Client: What surface does my nanobody cover on this alphaproteobacterial MmcB-related protein?

Target: MTRGAARLFEDLGCAVVTEFTLANGRRADVAALAADGGISLVEVKSGVPDFRADAKWSEYLDFCDSLYFAVAPTFPLDLLPGAAICGVILADAWEATILRPAPVQRLAAARRRAMTIRIARVAASRLRAFTDPRL

Starting nanobody: QVQLVESGGGLVQAGGSLRLSCAASGFTFSNAIMHWYRQAPGKEREWVAAINWKGGYKHYADSVKGRFTISRDNAKNTVYLQMNSLKPEDTAVYYCNVLALGSFPRLVEYWGQGTQVTVSS

The two are predicted to dock like this:
Amino acid sequence: MTRGAARLFEDLGCAVVTEFTLANGRRADVAALAADGGISLVEVKSGVPDFRADAKWSEYLDFCDSLYFAVAPTFPLDLLPGAAICGVILADAWEATILRPAPVQRLAAARRRAMTIRIARVAASRLRAFTDPRL
Amino acid sequence: QVQLVESGGGLVQAGGSLRLSCAASGFTFSNAIMHWYRQAPGKEREWVAAINWKGGYKHYADSVKGRFTISRDNAKNTVYLQMNSLKPEDTAVYYCNVLALGSFPRLVEYWGQGTQVTVSS
Repeated sequence: MTRGAARLFEDLGCAVVTEFTLANGRRADVAALAADGGISLVEVKSGVPDFRADAKWSEYLDFCDSLYFAVAPTFPLDLLPGAAICGVILADAWEATILRPAPVQRLAAARRRAMTIRIARVAASRLRAFTDPRL
Repeated sequence: QVQLVESGGGLVQAGGSLRLSCAASGFTFSNAIMHWYRQAPGKEREWVAAINWKGGYKHYADSVKGRFTISRDNAKNTVYLQMNSLKPEDTAVYYCNVLALGSFPRLVEYWGQGTQVTVSS
């Protein structure tokens, strides 16, 4: 599901990093940076137990303009937060689509700057590690 | 200004087929995600199928997999739902839904008026 969600946001023109650690120590499955500086976070939920075990998903809202849950088509959608809080993505291993749009709630300027810098630094570090791996 | 007009509904016997159409106008059709939803009497609206703006990603609810096919014709600004092997439980009003991507990351959602499908026996 993570690869499908990442590909979706890339096809929408975003730069994407996966397994992105926020300043509060939580890890988003996908962080997507749009051309206009918009920041989306995606949380992949493999099933109902996975969703119910995450009591702190609302903490992601402080770090994005839009939050999405990515789920399989069989997931009971009424368990997810309502349309005023998050969007819904249907995903498989390779592809995804947006079922329900997320609202846009603009980040404060300081938080947006910090997130943009953190995304850039993670992406640059991973690119260097990929192209010049150290033993 | 955005218009979505569904057609092709009607009465059909179980095991039969129907093809629904949704004619779209007032937005950039080639830059939109299209869905079909349905609502049976006394039930909540449920998602049926999705197709992305290039037609390369198609996805279906489990209840219709293998029986329904979504497609799009960008030259005609139309999305289709081919419904085969229809069952009485497919009886519902079918709605076309559009997520317009032109204002990404803000997505704008539009709904059609619906077309009735009734599967007898």

Consultant: A largely hydrophobic patch, including the target's helix residues L8 and L12 and strand residues I98 and L99. Numbering runs sequentially along each chain, not by an antibody scheme. All structures and outcomes here are computed, with nothing measured in a lab.

Client: The first step is M34L/L107F. Binder M34 has no steady contact, and L107 touches target I98 and P101. Would the complex be more or less stable?

Consultant: Less stable, by prediction, so the start remains the parent, the best design so far. F107 keeps both contacts and adds target L12, which doesn't explain the loss.

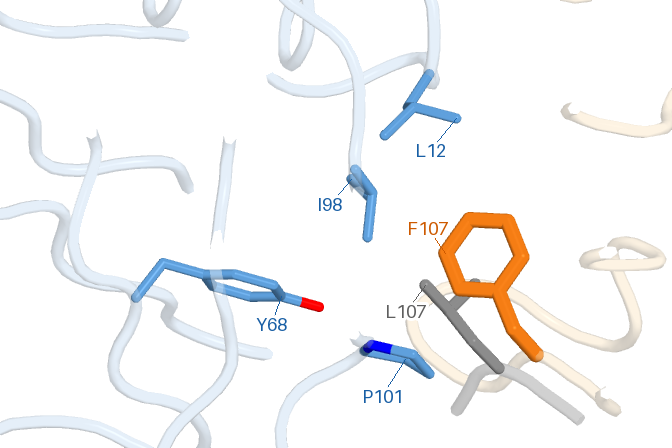
L107F near target L12, I98 and P101, with the old side chain gray, the new one orange and target residues blue. Dashes in these pictures mark polar contacts in a single prediction; a bond that most other predictions lack is treated as absent in the text.

Client: Could T28N/P105L cost some grip? Binder T28 makes no lasting contact, and P105 grazes target D36 and V104.

Consultant: No, the predicted grip tightens, and this becomes the parent. The pose shifts, and L105 nestles against target C14, A34, G38, I39 and S40. Leucine probably fills a hydrophobic site that proline misses, though neither mutation is tested alone.

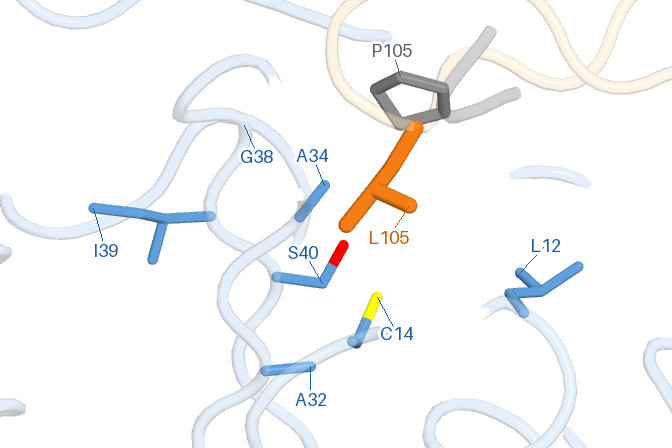
P105L beside target C14, A34, I39 and S40.

Client: Should I worry about L99I/F104Y? Binder L99 touches target I98 and P101, while F104 lies against target D36, G37, G38, R106 and R112.

Consultant: Yes, binding is predicted to worsen greatly. I99 loses target I98, and Y104 hydrogen-bonds to target R106 but stops packing against D36. The new bond may not repay the lost fit.

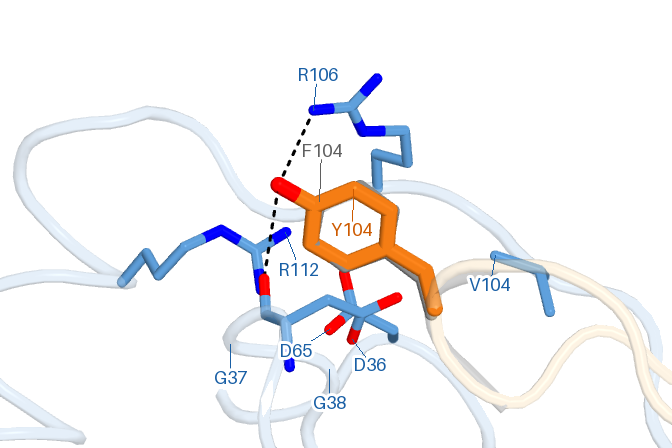
F104Y among target D36, G37, R106 and R112.

Client: Does Y57W/L101H reduce affinity? Binder Y57 spans target L90 to D92 and E95 to T97, and L101 meets target L12.

Consultant: Yes, predicted affinity falls sharply. W57 retains only the second stretch, and H101 hardly reaches L12. A bulkier ring and a more polar side chain could each spoil the packing.

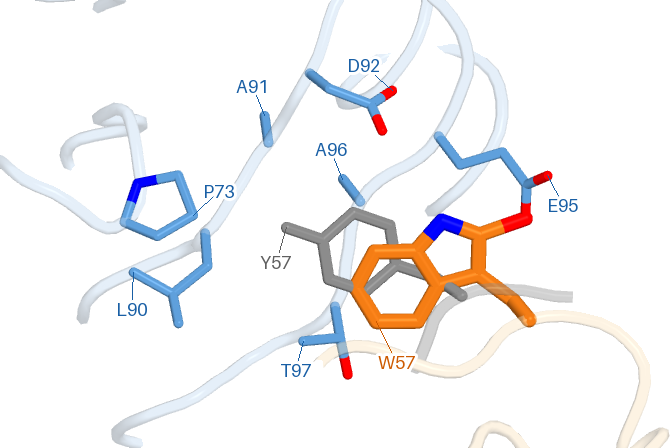
Y57W near target L90, D92, E95 and T97.

Client: Binder N52 hydrogen-bonds to the target's A96 backbone, and binder L99 touches I98 and P101. How would N52S/L99Y affect stability?

Consultant: The modelled complex is far less stable. S52 loses that bond, and Y99 loses target I98. Both replacements of binder L99 give up I98, hinting that leucine's shape matters, but neither comes alone.

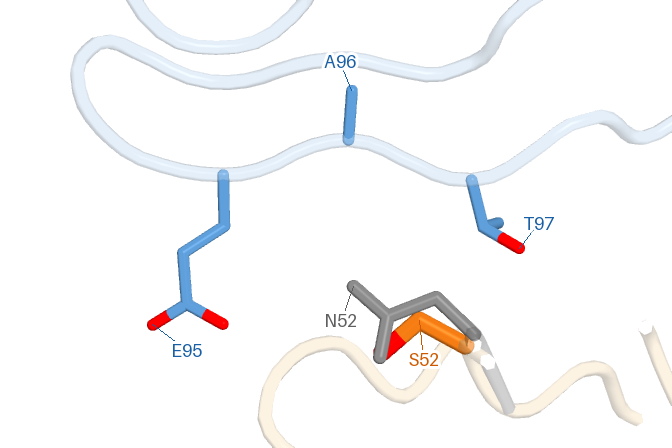
N52S beside target E95, A96 and T97.

Client: Could I33F/Y57W/R106K loosen the hold? Binder I33 touches target T97 and I98, Y57 covers the patch around D92, and binder R106 meets target V104.

Consultant: Yes, the predicted hold loosens. F33 adds target L8 and L12, and W57 hydrogen-bonds to D92, but binder N52 and W53 lose their bonds to the target's backbone. The larger rings may displace their neighbors.

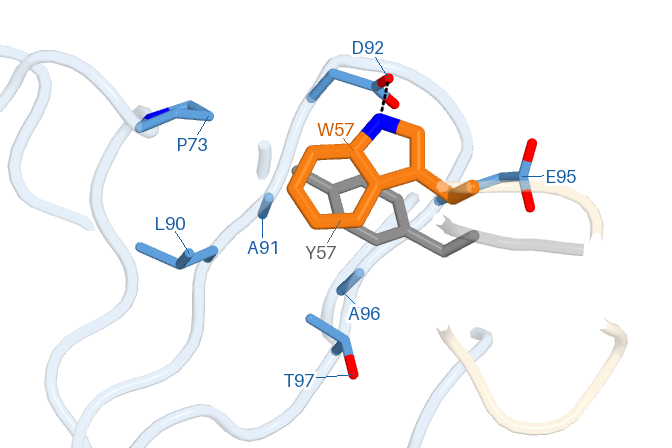
Y57W among target P73, L90, D92 and E95.

Client: I'm worried G56Q/Y57H/S103D might wreck binding. Y57 has that broad patch, while binder G56 and S103 only skim target E95 and D36, respectively.

Consultant: Predicted binding is about the same, and the parent stays. All three new residues make only glancing contact, but binder W47 gains target L90, and A50 and N52 engage T97, perhaps compensating.

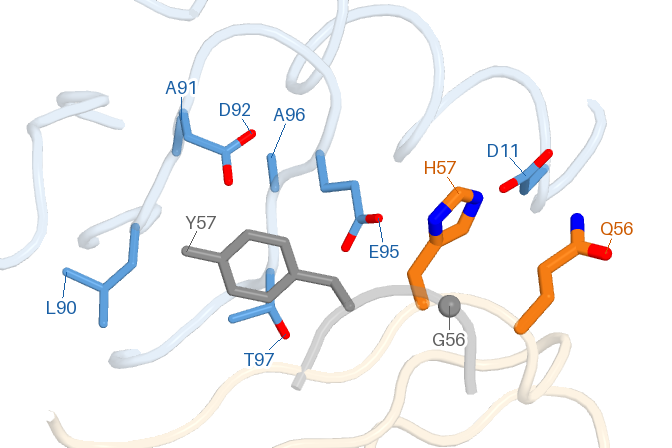
Y57H and G56Q near target D11, D92 and E95.

Client: Does L101M/R106H lower affinity? The old residues touch target L12 and V104, respectively.

Consultant: No, computed affinity seems steady, so the parent is unchanged. Both contacts persist, and flexible, nonpolar methionine plausibly stands in for leucine.

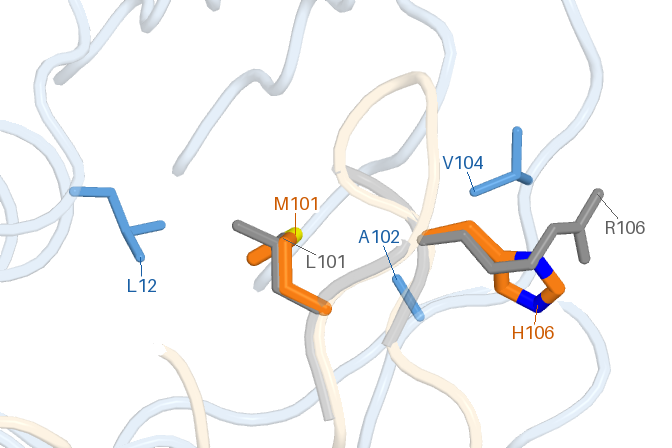
R106H and L101M with target L12 and V104.

Client: And with L101F/R106L, at those same contacts, is the complex more or less stable?

Consultant: Much less stable, in the prediction. Both contacts survive and F101 adds target I98, but binder W53 loses its bond to the L8 backbone. Crowding by the ring or lost polarity at binder position 106 could be responsible.

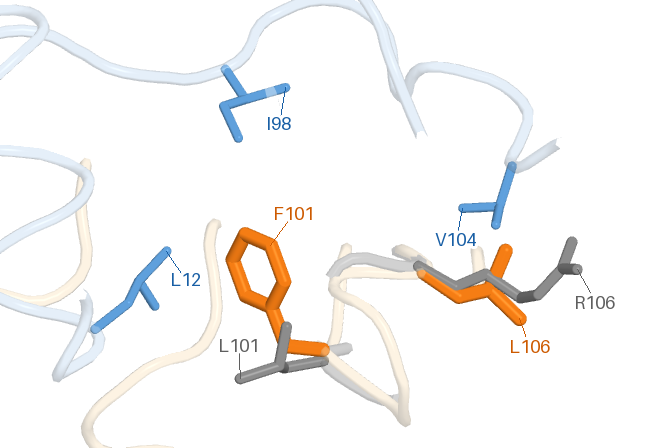
L101F and R106L with target L12, I98 and V104.

Client: Could I33Y/G56F weaken the grip? Binder I33 rests on target T97 and I98, and G56 brushes E95.

Consultant: Yes, the modelled grip weakens. Y33 adds target L8 and F56 gains nothing, while binder N52 and W53 lose their bonds to the target's backbone. As with I33F, a ring here may be too bulky.

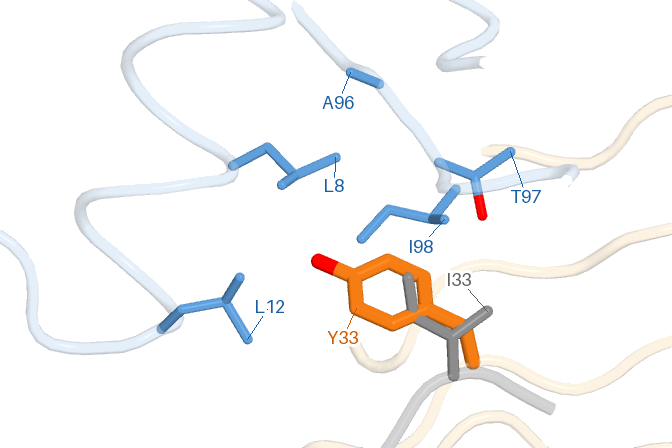
I33Y near target L8, T97 and I98.

Client: Is F104D/R106M cause for concern? Binder F104 lies between target D36 and two arginines, and binder R106 touches V104.

Consultant: Yes, predicted binding is far worse. No reliable pose emerges, so the new contacts are unknown. Aspartate removes the ring's packing surface and might repel target D36.

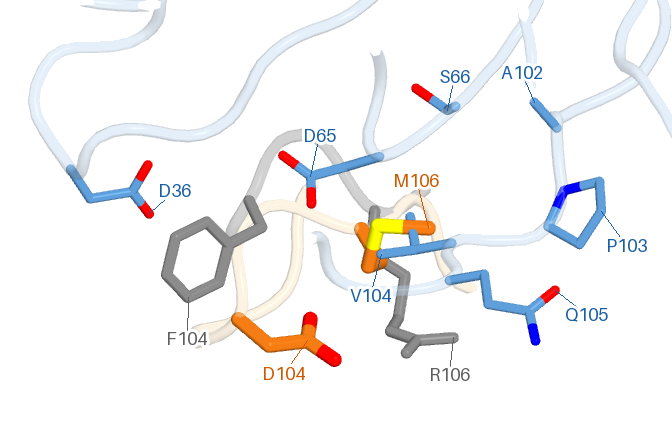
F104D and R106M laid onto the parent's pose, near target D36, D65 and V104.

Client: Does I33Q/W53Q/F104Q reduce affinity? Binder I33 touches target T97 and I98, W53 touches L8, L12 and I98, and F104 sits along D36 to G38.

Consultant: Yes, expected affinity drops steeply, again without a trustworthy pose. Three polar replacements probably strip away too much hydrophobic contact.

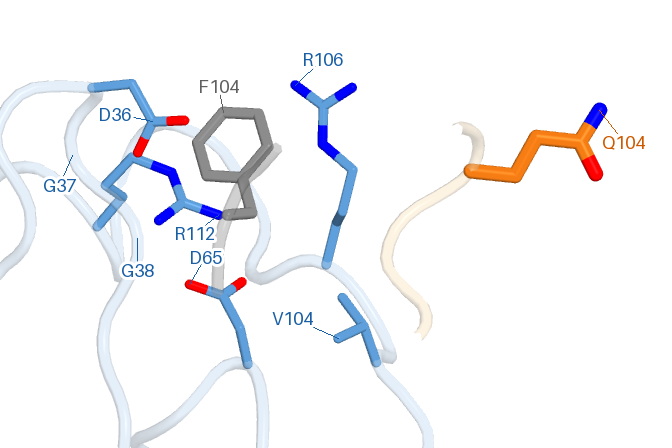
F104Q laid onto the parent's pose, near target D36, R106 and R112.

Client: What would W53L/L107F do to stability? Besides its packing, binder W53 bonds to the target's L8 backbone, and L107 touches I98 and P101.

Consultant: The complex is predicted to be more stable, making this the parent. L53 lacks that bond but lies against target L8, D11 and L12, and F107 adds L12. L107F is also in the losing first step, so context may matter: perhaps a smaller residue at 53 complements a larger one at 107.

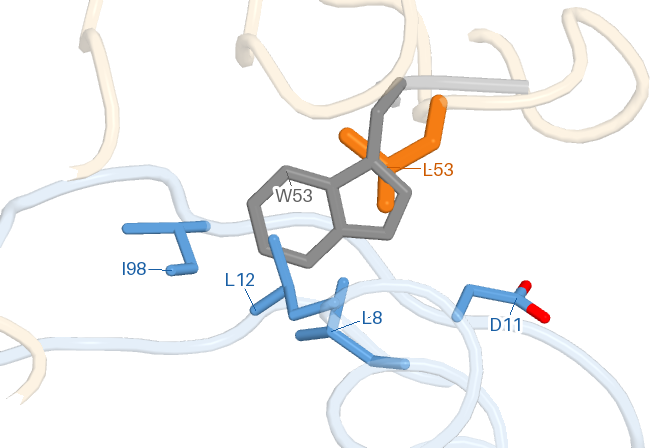
W53L beside target L8, D11 and L12.

Client: Could I51L/N52D/L105I cost grip? Binder I51 bonds through its backbone to target T97, N52 now bonds to E95, and L105 contacts C14, A34, I39 and S40.

Consultant: Yes, the predicted grip loosens greatly. L51 loses its bond, D52 puts a negative charge beside target E95, and I105 trades I39 and S40 for L12. Repulsion and altered branching are both plausible causes.

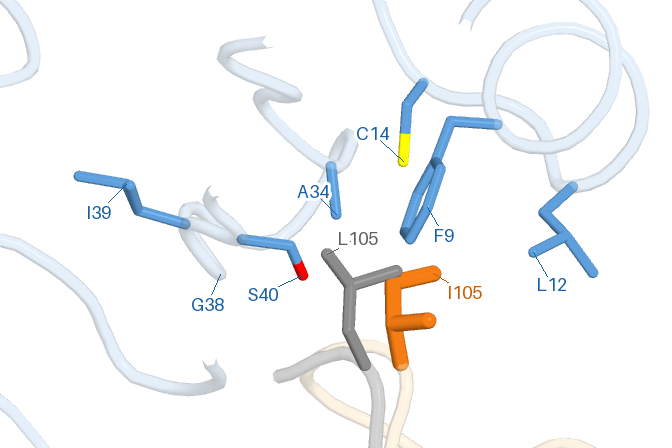
L105I among target L12, C14, A34, I39 and S40.

Client: Should I fear M34L/N52G/S103T? Binder M34 has no steady partner, N52 bonds to target E95, and S103 grazes D36.

Consultant: No, binding is predicted to improve, and these mutations are kept. L34, G52 and T103 make little or no contact, but the backbone of binder Y57 now bonds to E95. Glycine may let that loop settle, though its contribution isn't isolated.

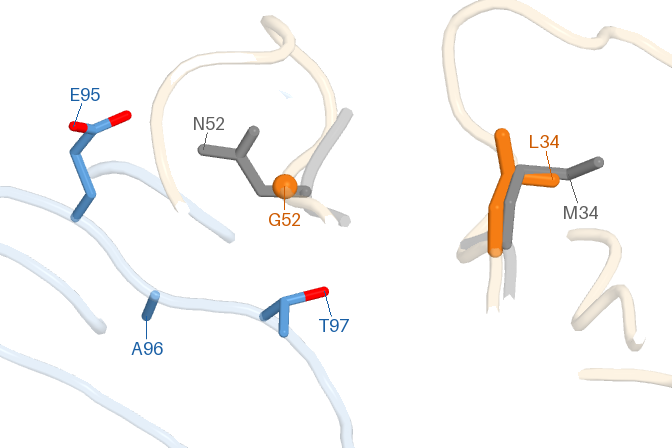
N52G and M34L, with target E95, A96 and T97.

Client: Which design is best overall?

Consultant: The one carrying T28N/M34L/N52G/W53L/S103T/P105L/L107F. It is predicted to bind far better than the start, with a confidently modelled interface.

Final nanobody: QVQLVESGGGLVQAGGSLRLSCAASGFNFSNAILHWYRQAPGKEREWVAAIGLKGGYKHYADSVKGRFTISRDNAKNTVYLQMNSLKPEDTAVYYCNVLALGTFLRFVEYWGQGTQVTVSS

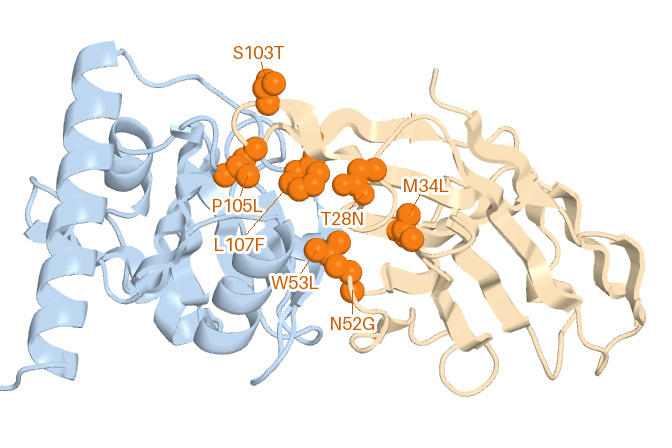
The final complex, with the target pale blue, the binder pale orange and side chains that differ from the start as orange spheres.

Client: So what does this target want from a binder?

Consultant: The predictions favor hydrophobic side chains of well-matched size. In the binder's CDR3 loop, that means phenylalanine at 104 against target D36 to G38 and the arginines, leucine at 105 by target C14 and A34, and L101 and F107 over target L12. Binder L53 covers the helix, while I33, H35 and Y57 line the strands, with H35 bonding to the target's I98 backbone. Position 57 can also take histidine in at least one combination.

They disfavor designs with aromatic rings at binder positions 33 or 101, tryptophan at 57, replacements for binder L99 or F104, or an acidic residue beside target E95. Because every step combines mutations, each of these preferences is an inference.